Researcher: The target is a DUF1257 domain-containing protein from Leptolyngbyaceae: MPPRGHFSTLRTPITDPQLLILSLEQLGLTVEREGDVRGLGQTVKADVVAVLKGDYDIGWSRNADGGFDMIADLWGLSKFQNHEELIKSIYSQYKQNASLI

The starting nanobody, numbered sequentially, is: EVQLAESGGGLVEPGGSLRLSCAASGRDIRYDVMGWGRQAPGKQRELVATISFNGRTHYVDSVKGRFTISRDNAKNTVYLQMNSLKPEDTAVYYCNAWGFDIETGLVNSWGQGTQVTVSS

Co-folded model of the target and the binder:
Amino acid sequence: MPPRGHFSTLRTPITDPQLLILSLEQLGLTVEREGDVRGLGQTVKADVVAVLKGDYDIGWSRNADGGFDMIADLWGLSKFQNHEELIKSIYSQYKQNASLI
Amino acid sequence: EVQLAESGGGLVEPGGSLRLSCAASGRDIRYDVMGWGRQAPGKQRELVATISFNGRTHYVDSVKGRFTISRDNAKNTVYLQMNSLKPEDTAVYYCNAWGFDIETGLVNSWGQGTQVTVSS
Repeated sequence: MPPRGHFSTLRTPITDPQLLILSLEQLGLTVEREGDVRGLGQTVKADVVAVLKGDYDIGWSRNADGGFDMIADLWGLSKFQNHEELIKSIYSQYKQNASLI
Repeated sequence: EVQLAESGGGLVEPGGSLRLSCAASGRDIRYDVMGWGRQAPGKQRELVATISFNGRTHYVDSVKGRFTISRDNAKNTVYLQMNSLKPEDTAVYYCNAWGFDIETGLVNSWGQGTQVTVSS
């Protein structure tokens, strides 16, 4: 029986999708809009996708409150130590960009 | 910063039950993705169960139908009810939280673990 991924949704303080995209691009990440987020054995749709080199991506989708939720196979990502640091870097870059405007 | 404290582990016979608790402090976990992982000797830590802020749950196939994750946001606590325990369930069980901290952004936190031993 093939293993299946478990996508989790995590509320974030991100509110500006253009700043998010800029931040991802500044970190050298490939960005897709309205794309697929890869996880173990399945995908889900998100408004903004950071396409990572491994088998796991990170997505963000607008929530009912107007902000963005992060969508990912968090347990799959957590198996790779550098992905946790990458997620922290994305948030830090976003905050830095938001403070300049 | 969230602090996670597991309890409720112990020695149990096959077929028995245990209820693990994970008390969180230092942050309100209402919007976190909470979970349980486990690590048997000589093996990598594996997912057991997760619960999202909206109550959606997921389980690894080996525990589905036997284990139940739940949360009580008023007590800032997550539970794992483990029924029909098997020797294969013997491991250290760790509570896990993914959430946002105001200082550092997205944080993946683990507790210190509680030992569950199922002996025949």

Modeller: All structures and binding effects here are computed rather than measured, and may be mistaken.

Researcher: What does H58T+N108E do?

Modeller: It is predicted to be harmful. CDR2 swaps a histidine ring for a small hydroxyl side chain, and CDR3 gains an acid. Neither version has a reliable placement on the target, so no contact explains the decline. The starting design remains the incumbent.

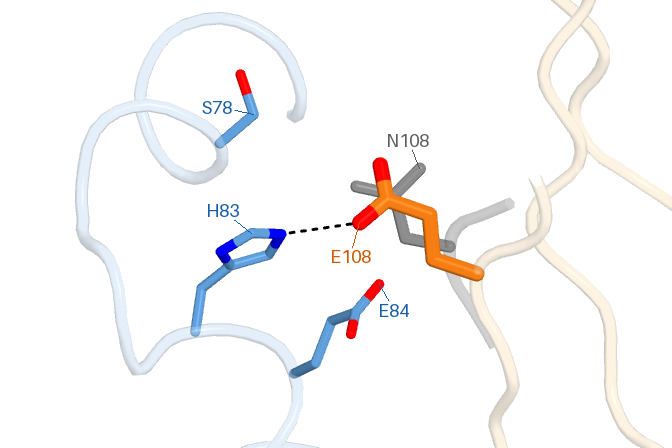
N108E near target Ser78, His83 and Glu84, with the old side chain gray, the new one orange and target residues blue. These views use one predicted model apiece and draw its polar contacts as dashes; only those that persist from model to model count as bonds in the text.

Researcher: What about F53W+F100R?

Modeller: This pair is predicted to be harmful. It enlarges an aromatic ring in CDR2 and replaces one in CDR3 with a positive charge. The binding geometry remains uncertain, and both mutations are dropped.

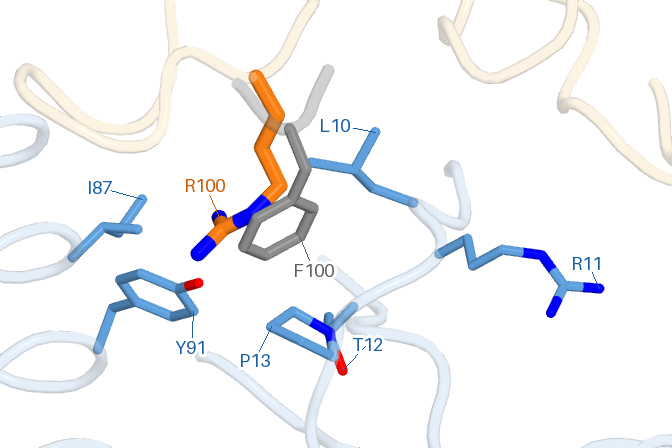
F100R with target Leu10, Pro13, Ile87 and Tyr91.

Researcher: And W98M+E103Y, both in CDR3?

Modeller: The candidate is predicted to be harmless, about level with the incumbent. The binder's flexible Met98 rests against target Leu74, a reasonable hydrophobic match, while its Tyr103 finds no lasting partner. That brings no overall gain, so the start stays.

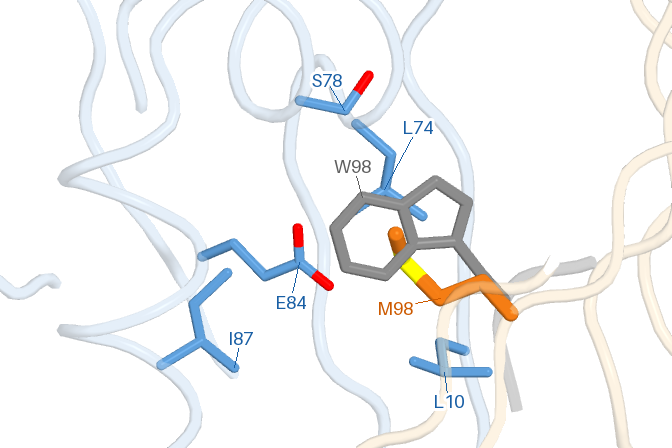
W98M with target Leu10, Leu74 and Ile87.

Researcher: How does V33I+N96L fare?

Modeller: It is predicted to be harmful. CDR1 gains a methylene group, and an amide in CDR3 becomes hydrophobic. The extra nonpolar surface yields no dependable docking, and neither mutation is kept.

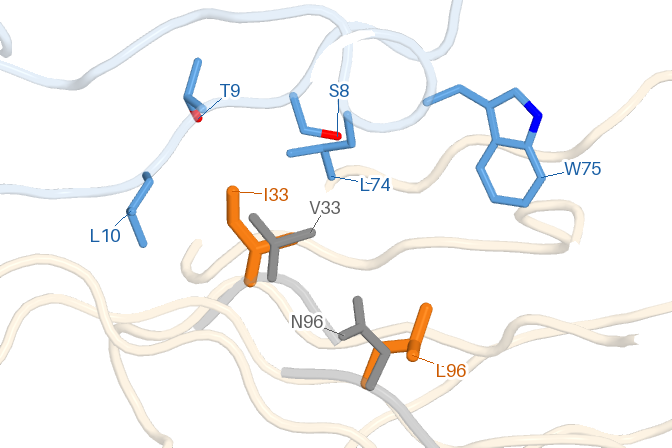
V33I+N96L with target Ser8, Leu10, Leu74 and Trp75.

Researcher: Suppose we take V33R+G99E.

Modeller: That is predicted to be harmful. Long charged side chains replace small ones in CDR1 and CDR3. Charges are costly to bury without partners, but with the complex unresolved, the cause is unknown.

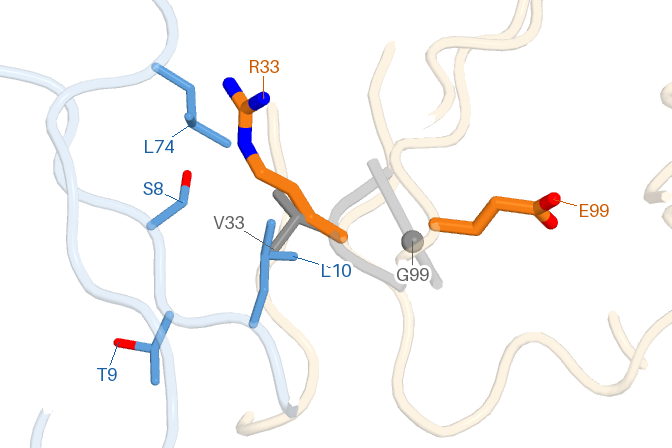
V33R+G99E with target Ser8, Thr9, Leu10 and Leu74.

Researcher: What happens with L106I+N108D?

Modeller: These CDR3 mutations are predicted to be harmful. One moves a side-chain branch closer to the backbone, and the other turns an amide into an acid. There are no trustworthy contacts to compare.

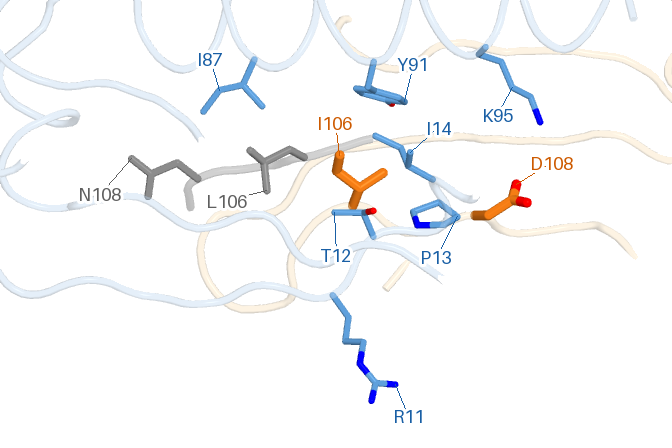
L106I+N108D with target Pro13, Ile87, Tyr91 and Lys95.

Researcher: And V33F+F100G?

Modeller: The combination is predicted to be harmful. It adds a ring to CDR1 and removes one from CDR3, leaving a more flexible backbone there. The nanobody still has no clear position on the target.

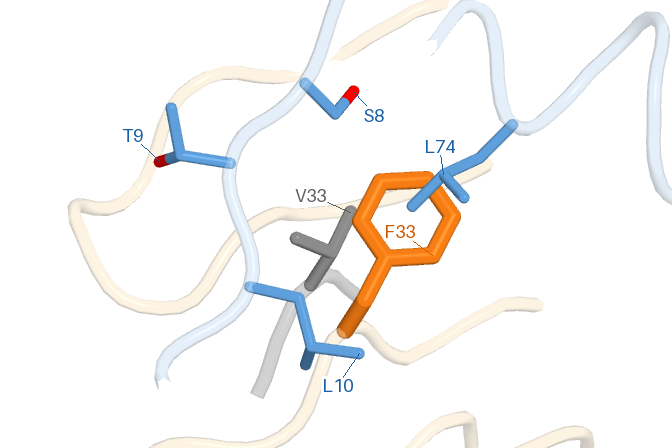
V33F with target Ser8, Leu10 and Leu74.

Researcher: What comes of N96M+W98K?

Modeller: It is predicted to be harmful. CDR3 trades an amide for methionine and a broad aromatic surface for a charged chain. The placement is too uncertain to say why that costs anything.

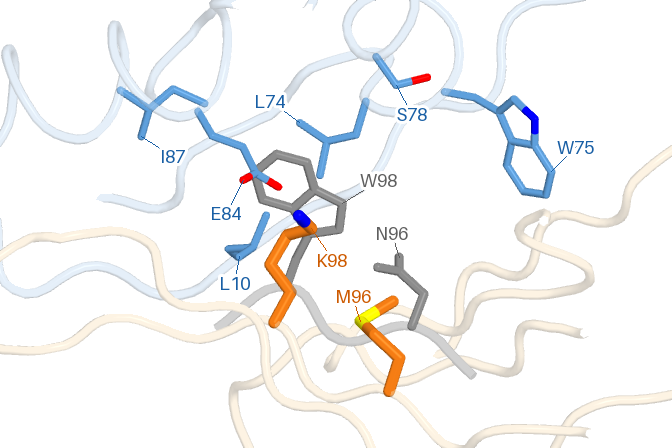
N96M+W98K with target Leu74, Trp75 and Glu84.

Researcher: How about Y59K+N96Q?

Modeller: This candidate is predicted to be harmful. A CDR2 tyrosine becomes positively charged and the CDR3 amide lengthens, with no credible interface emerging. The starting design is still the incumbent.

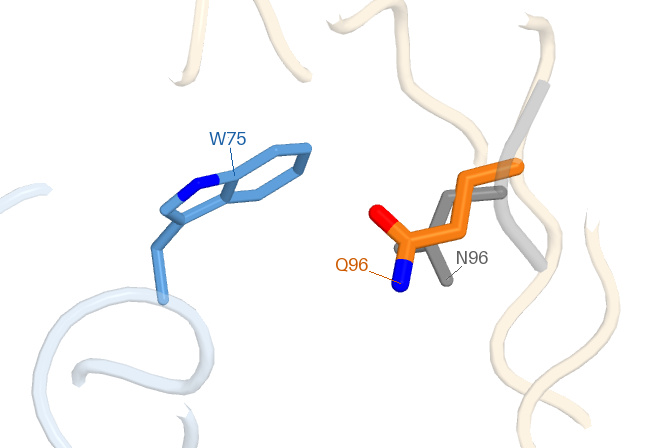
N96Q with target Trp75.

Researcher: What does Y31G+F53M do?

Modeller: It is predicted to be very helpful, and becomes the incumbent. The nanobody now settles along a target strand. Gly31 in CDR1 forms a backbone-to-backbone hydrogen bond with target Arg11. Met53 in CDR2 does the same with target Thr9, and lies against Thr9, Leu10, Arg11 and Asp69.

Such bonds need the main chains to come close, and shedding bulky rings may ease that approach. The mutations arrive together, so neither can take the credit alone.

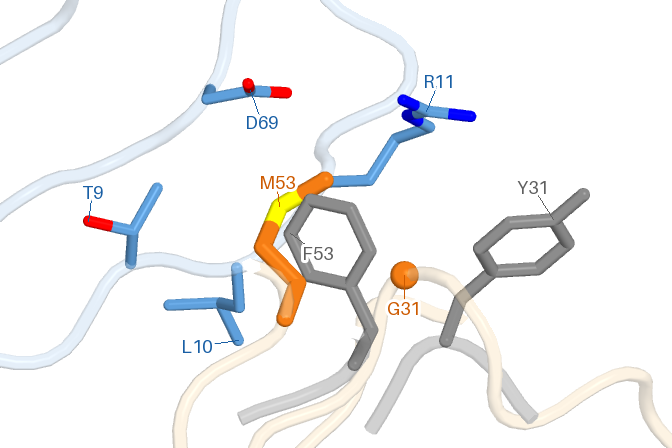
Y31G+F53M with target Thr9, Leu10, Arg11 and Asp69.

Researcher: From there, what about H58N+F100V?

Modeller: The pair is predicted to be strongly helpful and is carried forward. In CDR2, His58 lay against target His6, Phe7 and Trp75. Asn58 keeps the packing on His6 and Trp75 and hydrogen-bonds to the Phe7 backbone, a job that suits a short amide.

In CDR3, Val100 retains phenylalanine's contacts with target Leu10, Thr12, Pro13 and Tyr91, but gives up Met70. The smaller residue may let the loop reseat. Binder Ile102 now reaches target Pro13 and Lys95, and binder Glu103 packs against that lysine while losing a backbone hydrogen bond to it. Binder Trp98 leaves target Glu84. Either mutation could drive the gain.

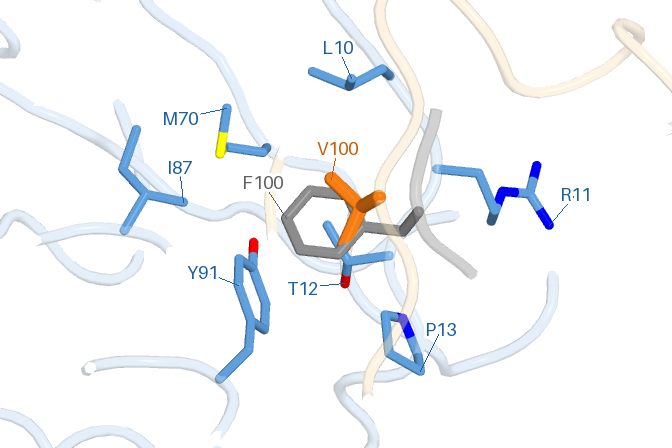
F100V with target Leu10, Thr12, Pro13, Met70 and Tyr91.

Researcher: And N58K+Y59F in CDR2?

Modeller: That is predicted to be very harmful, so the incumbent stands. Binder Lys58 still lies against target His6 and Trp75, but the hydrogen bond to the Phe7 backbone disappears. Binder Tyr59 only grazed His6 and Trp75, and Phe59 grazes just the latter.

Binder Thr57 gains a backbone hydrogen bond to target His6, while Val100 loses target Leu10. A plausible reading is that lysine cannot reproduce the short amide's geometry, though the missing tyrosine hydroxyl may also matter.

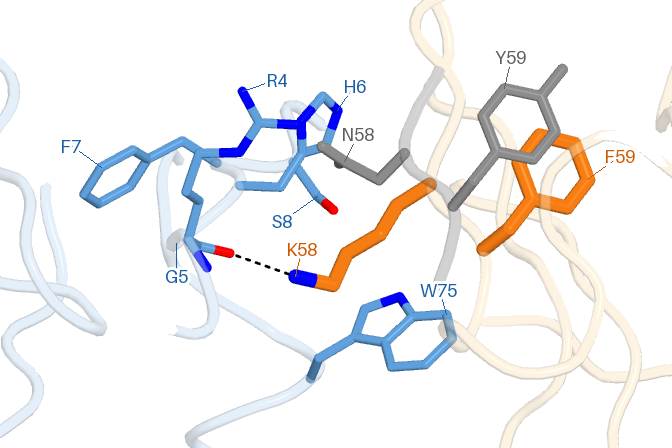
N58K+Y59F with target His6, Phe7 and Trp75.

Researcher: What is the effect of G31P+N54Y?

Modeller: It is predicted to be severely harmful and is discarded. Binder Pro31 loses glycine's backbone bond to target Arg11. In CDR2, Tyr54 lacks even asparagine's light touch on target Thr9.

The whole binder shifts. Its Arg30 and Asp32 engage target Arg11, through a backbone hydrogen bond and a salt bridge respectively. But its Thr50 and Ser52 lose hydrogen bonds to target Trp75 and Thr9, and its Val33 leaves Ser8. Proline has a constrained backbone and no amide hydrogen, so it may disrupt the pairing, although the tyrosine could contribute.

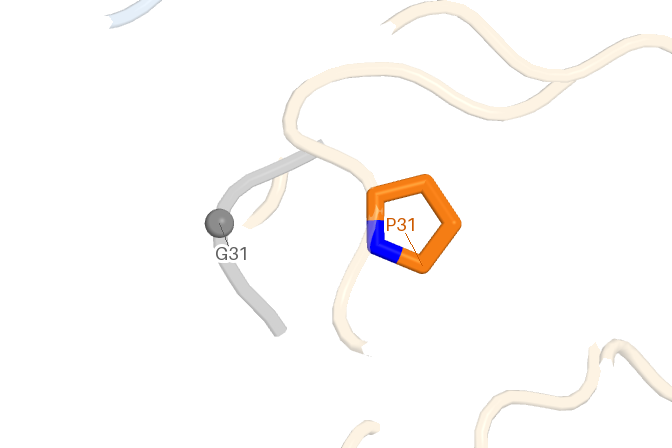
G31P, with the old binder laid onto the new pose and no target residue close enough to draw.

Researcher: How does M53L+E103D compare?

Modeller: It is predicted to be helpful, and takes over as incumbent. Binder Leu53 preserves the backbone bond to target Thr9 and the packing along Thr9, Leu10 and Arg11, but no longer reaches Asp69. In CDR3, Asp103 keeps glutamate's salt bridge to target Lys95 without the accompanying packing.

The contacts alone do not explain the improvement. Both side chains are shorter and less flexible, so they may give up less freedom while making the same key interactions.

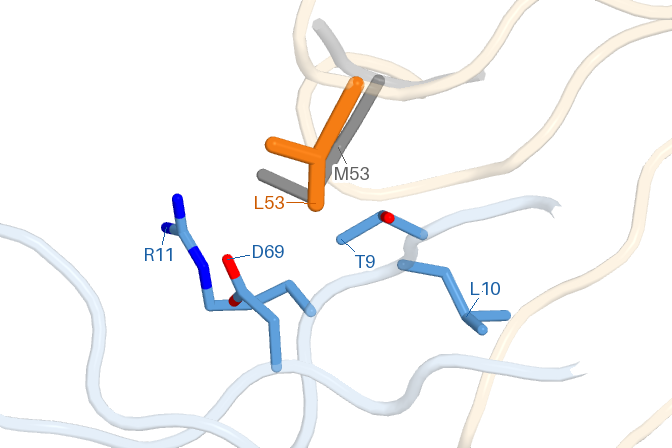
M53L with target Thr9, Leu10, Arg11 and Asp69.

Researcher: What about S52N+L53F?

Modeller: This CDR2 pair is predicted to be very harmful and is not kept. Like serine, binder Asn52 hydrogen-bonds to the backbone of target Thr9, and it also touches Ser8. Binder Phe53 covers the strand and reaches Asp69, but loses its own backbone bond to Thr9.

Binder Asn58 also loses its bond to target Phe7, Val33 leaves Leu74, and Val60 leaves Trp75. Binder Trp98 picks up target Ser78 and Glu84, evidently too little compensation. The added bulk may push CDR2 out of alignment.

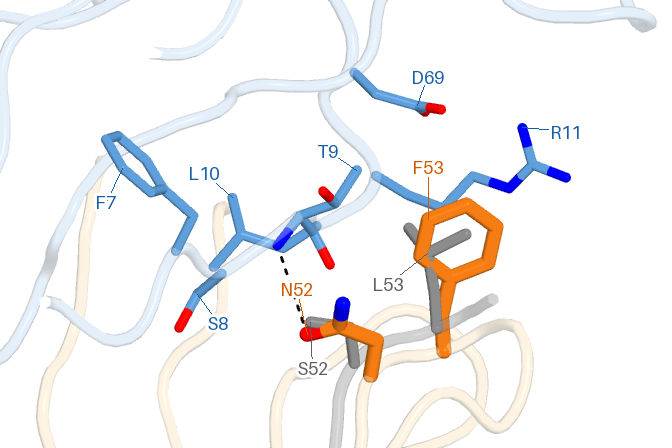
S52N+L53F with target Phe7, Ser8, Thr9 and Asp69.

Researcher: And I102R+D103L in CDR3?

Modeller: The candidate is predicted to be harmful, leaving the incumbent in place. Binder Ile102 nestled against target Pro13, Tyr91 and Lys95, whereas Arg102 only brushes Lys95. Leu103 also just skims that lysine and cannot form aspartate's salt bridge. Binder Leu106 leaves target Met70, and both it and Trp98 pick up Glu84.

The loop loses a hydrophobic contact and a complementary charge at once, and either could account for the decline.

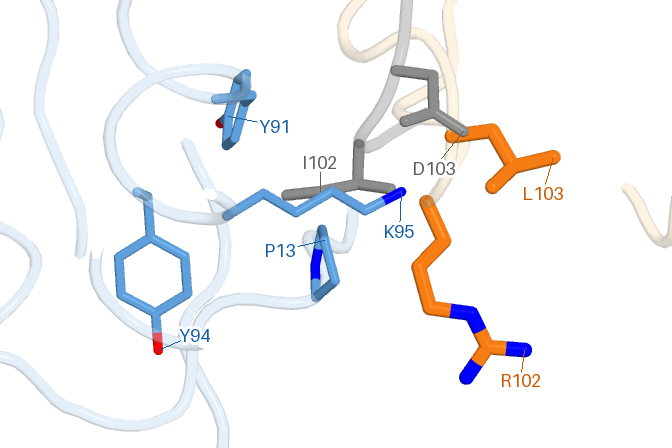
I102R+D103L with target Pro13, Tyr91 and Lys95.

Researcher: What does G31Y+I102E give?

Modeller: It is predicted to be strongly harmful and is set aside. Binder Tyr31 keeps the backbone bond to target Arg11 and adds packing there, so that bond does not require glycine. Binder Glu102 loses target Tyr91 and makes only glancing contact with Pro13 and Lys95. Binder Leu106 again leaves Met70. Elsewhere, target Arg4 gains a salt bridge with binder Asp61 but sits near the like-charged Lys64.

Both charges tried at binder position 102 pack poorly, which suggests a preference for a hydrophobic side chain. Neither is tested alone, and the restored tyrosine may share the blame here.

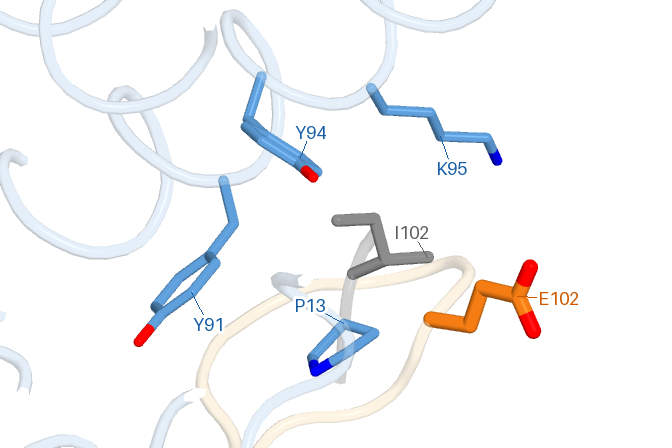
I102E with target Pro13, Tyr91 and Lys95.

Researcher: How does L53R+D101P fare?

Modeller: It is predicted to be very harmful. Binder Arg53 keeps the backbone bond and strand packing, and adds salt bridges to target Asp65 and Asp69, but it sits close to the positive Arg11. In CDR3, Pro101 loses aspartate's faint contact with target Tyr91, and neighbouring Ile102 comes away from target Pro13, Tyr91 and Lys95.

Proline may bend the loop away, and charge repulsion may offset the new salt bridges. Their shares cannot be separated, and the incumbent stays.

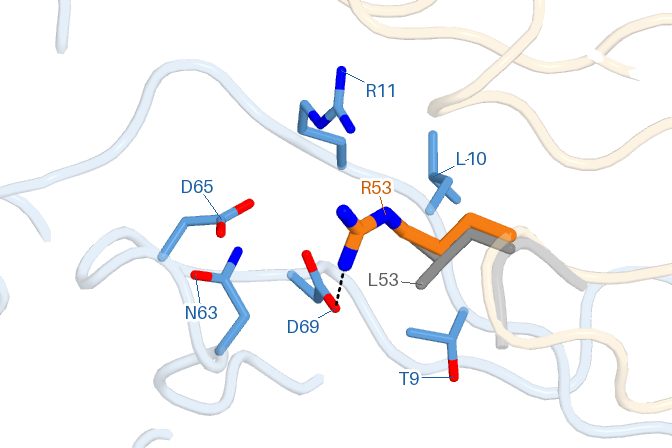
L53R with target Thr9, Arg11, Asp65 and Asp69.

Researcher: Which design comes out best overall?

Modeller: The one carrying Y31G+F53L+H58N+F100V+E103D, which is predicted to bind far better than the start and has a confidently modelled interface: EVQLAESGGGLVEPGGSLRLSCAASGRDIRGDVMGWGRQAPGKQRELVATISLNGRTNYVDSVKGRFTISRDNAKNTVYLQMNSLKPEDTAVYYCNAWGVDIDTGLVNSWGQGTQVTVSS

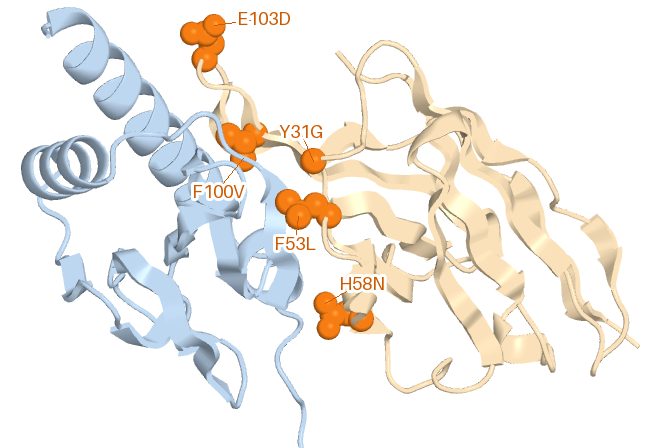
The final complex, with the target pale blue, the binder pale orange and side chains that differ from the start as orange spheres.

Researcher: So what does this target want from a binder?

Modeller: The predictions favor close hydrogen bonding to the backbone of the target strand from Phe7 to Arg11. On the binder, that means a short amide at 58, a small serine at 52, a nonaromatic hydrophobic residue such as leucine at 53, and glycine at 31.

They also favor hydrophobic cover beside the strand. Binder Val33 and Trp98 meet target Leu74, while framework Leu47 and Val60 pack against target Trp75, to which binder Thr50 hydrogen-bonds. In CDR3, compact Val100 and Ile102 cover target Pro13 and Tyr91, Leu106 meets Met70 and Ile87, and a short acid at 103 pairs with Lys95.

They disfavor proline at binder positions 31 and 101, extra bulk at 52 and 53, positive charge at 53 or 58, charge at 102, and loss of the acid at 103. Every candidate changes a pair of residues, so these individual preferences remain inferences.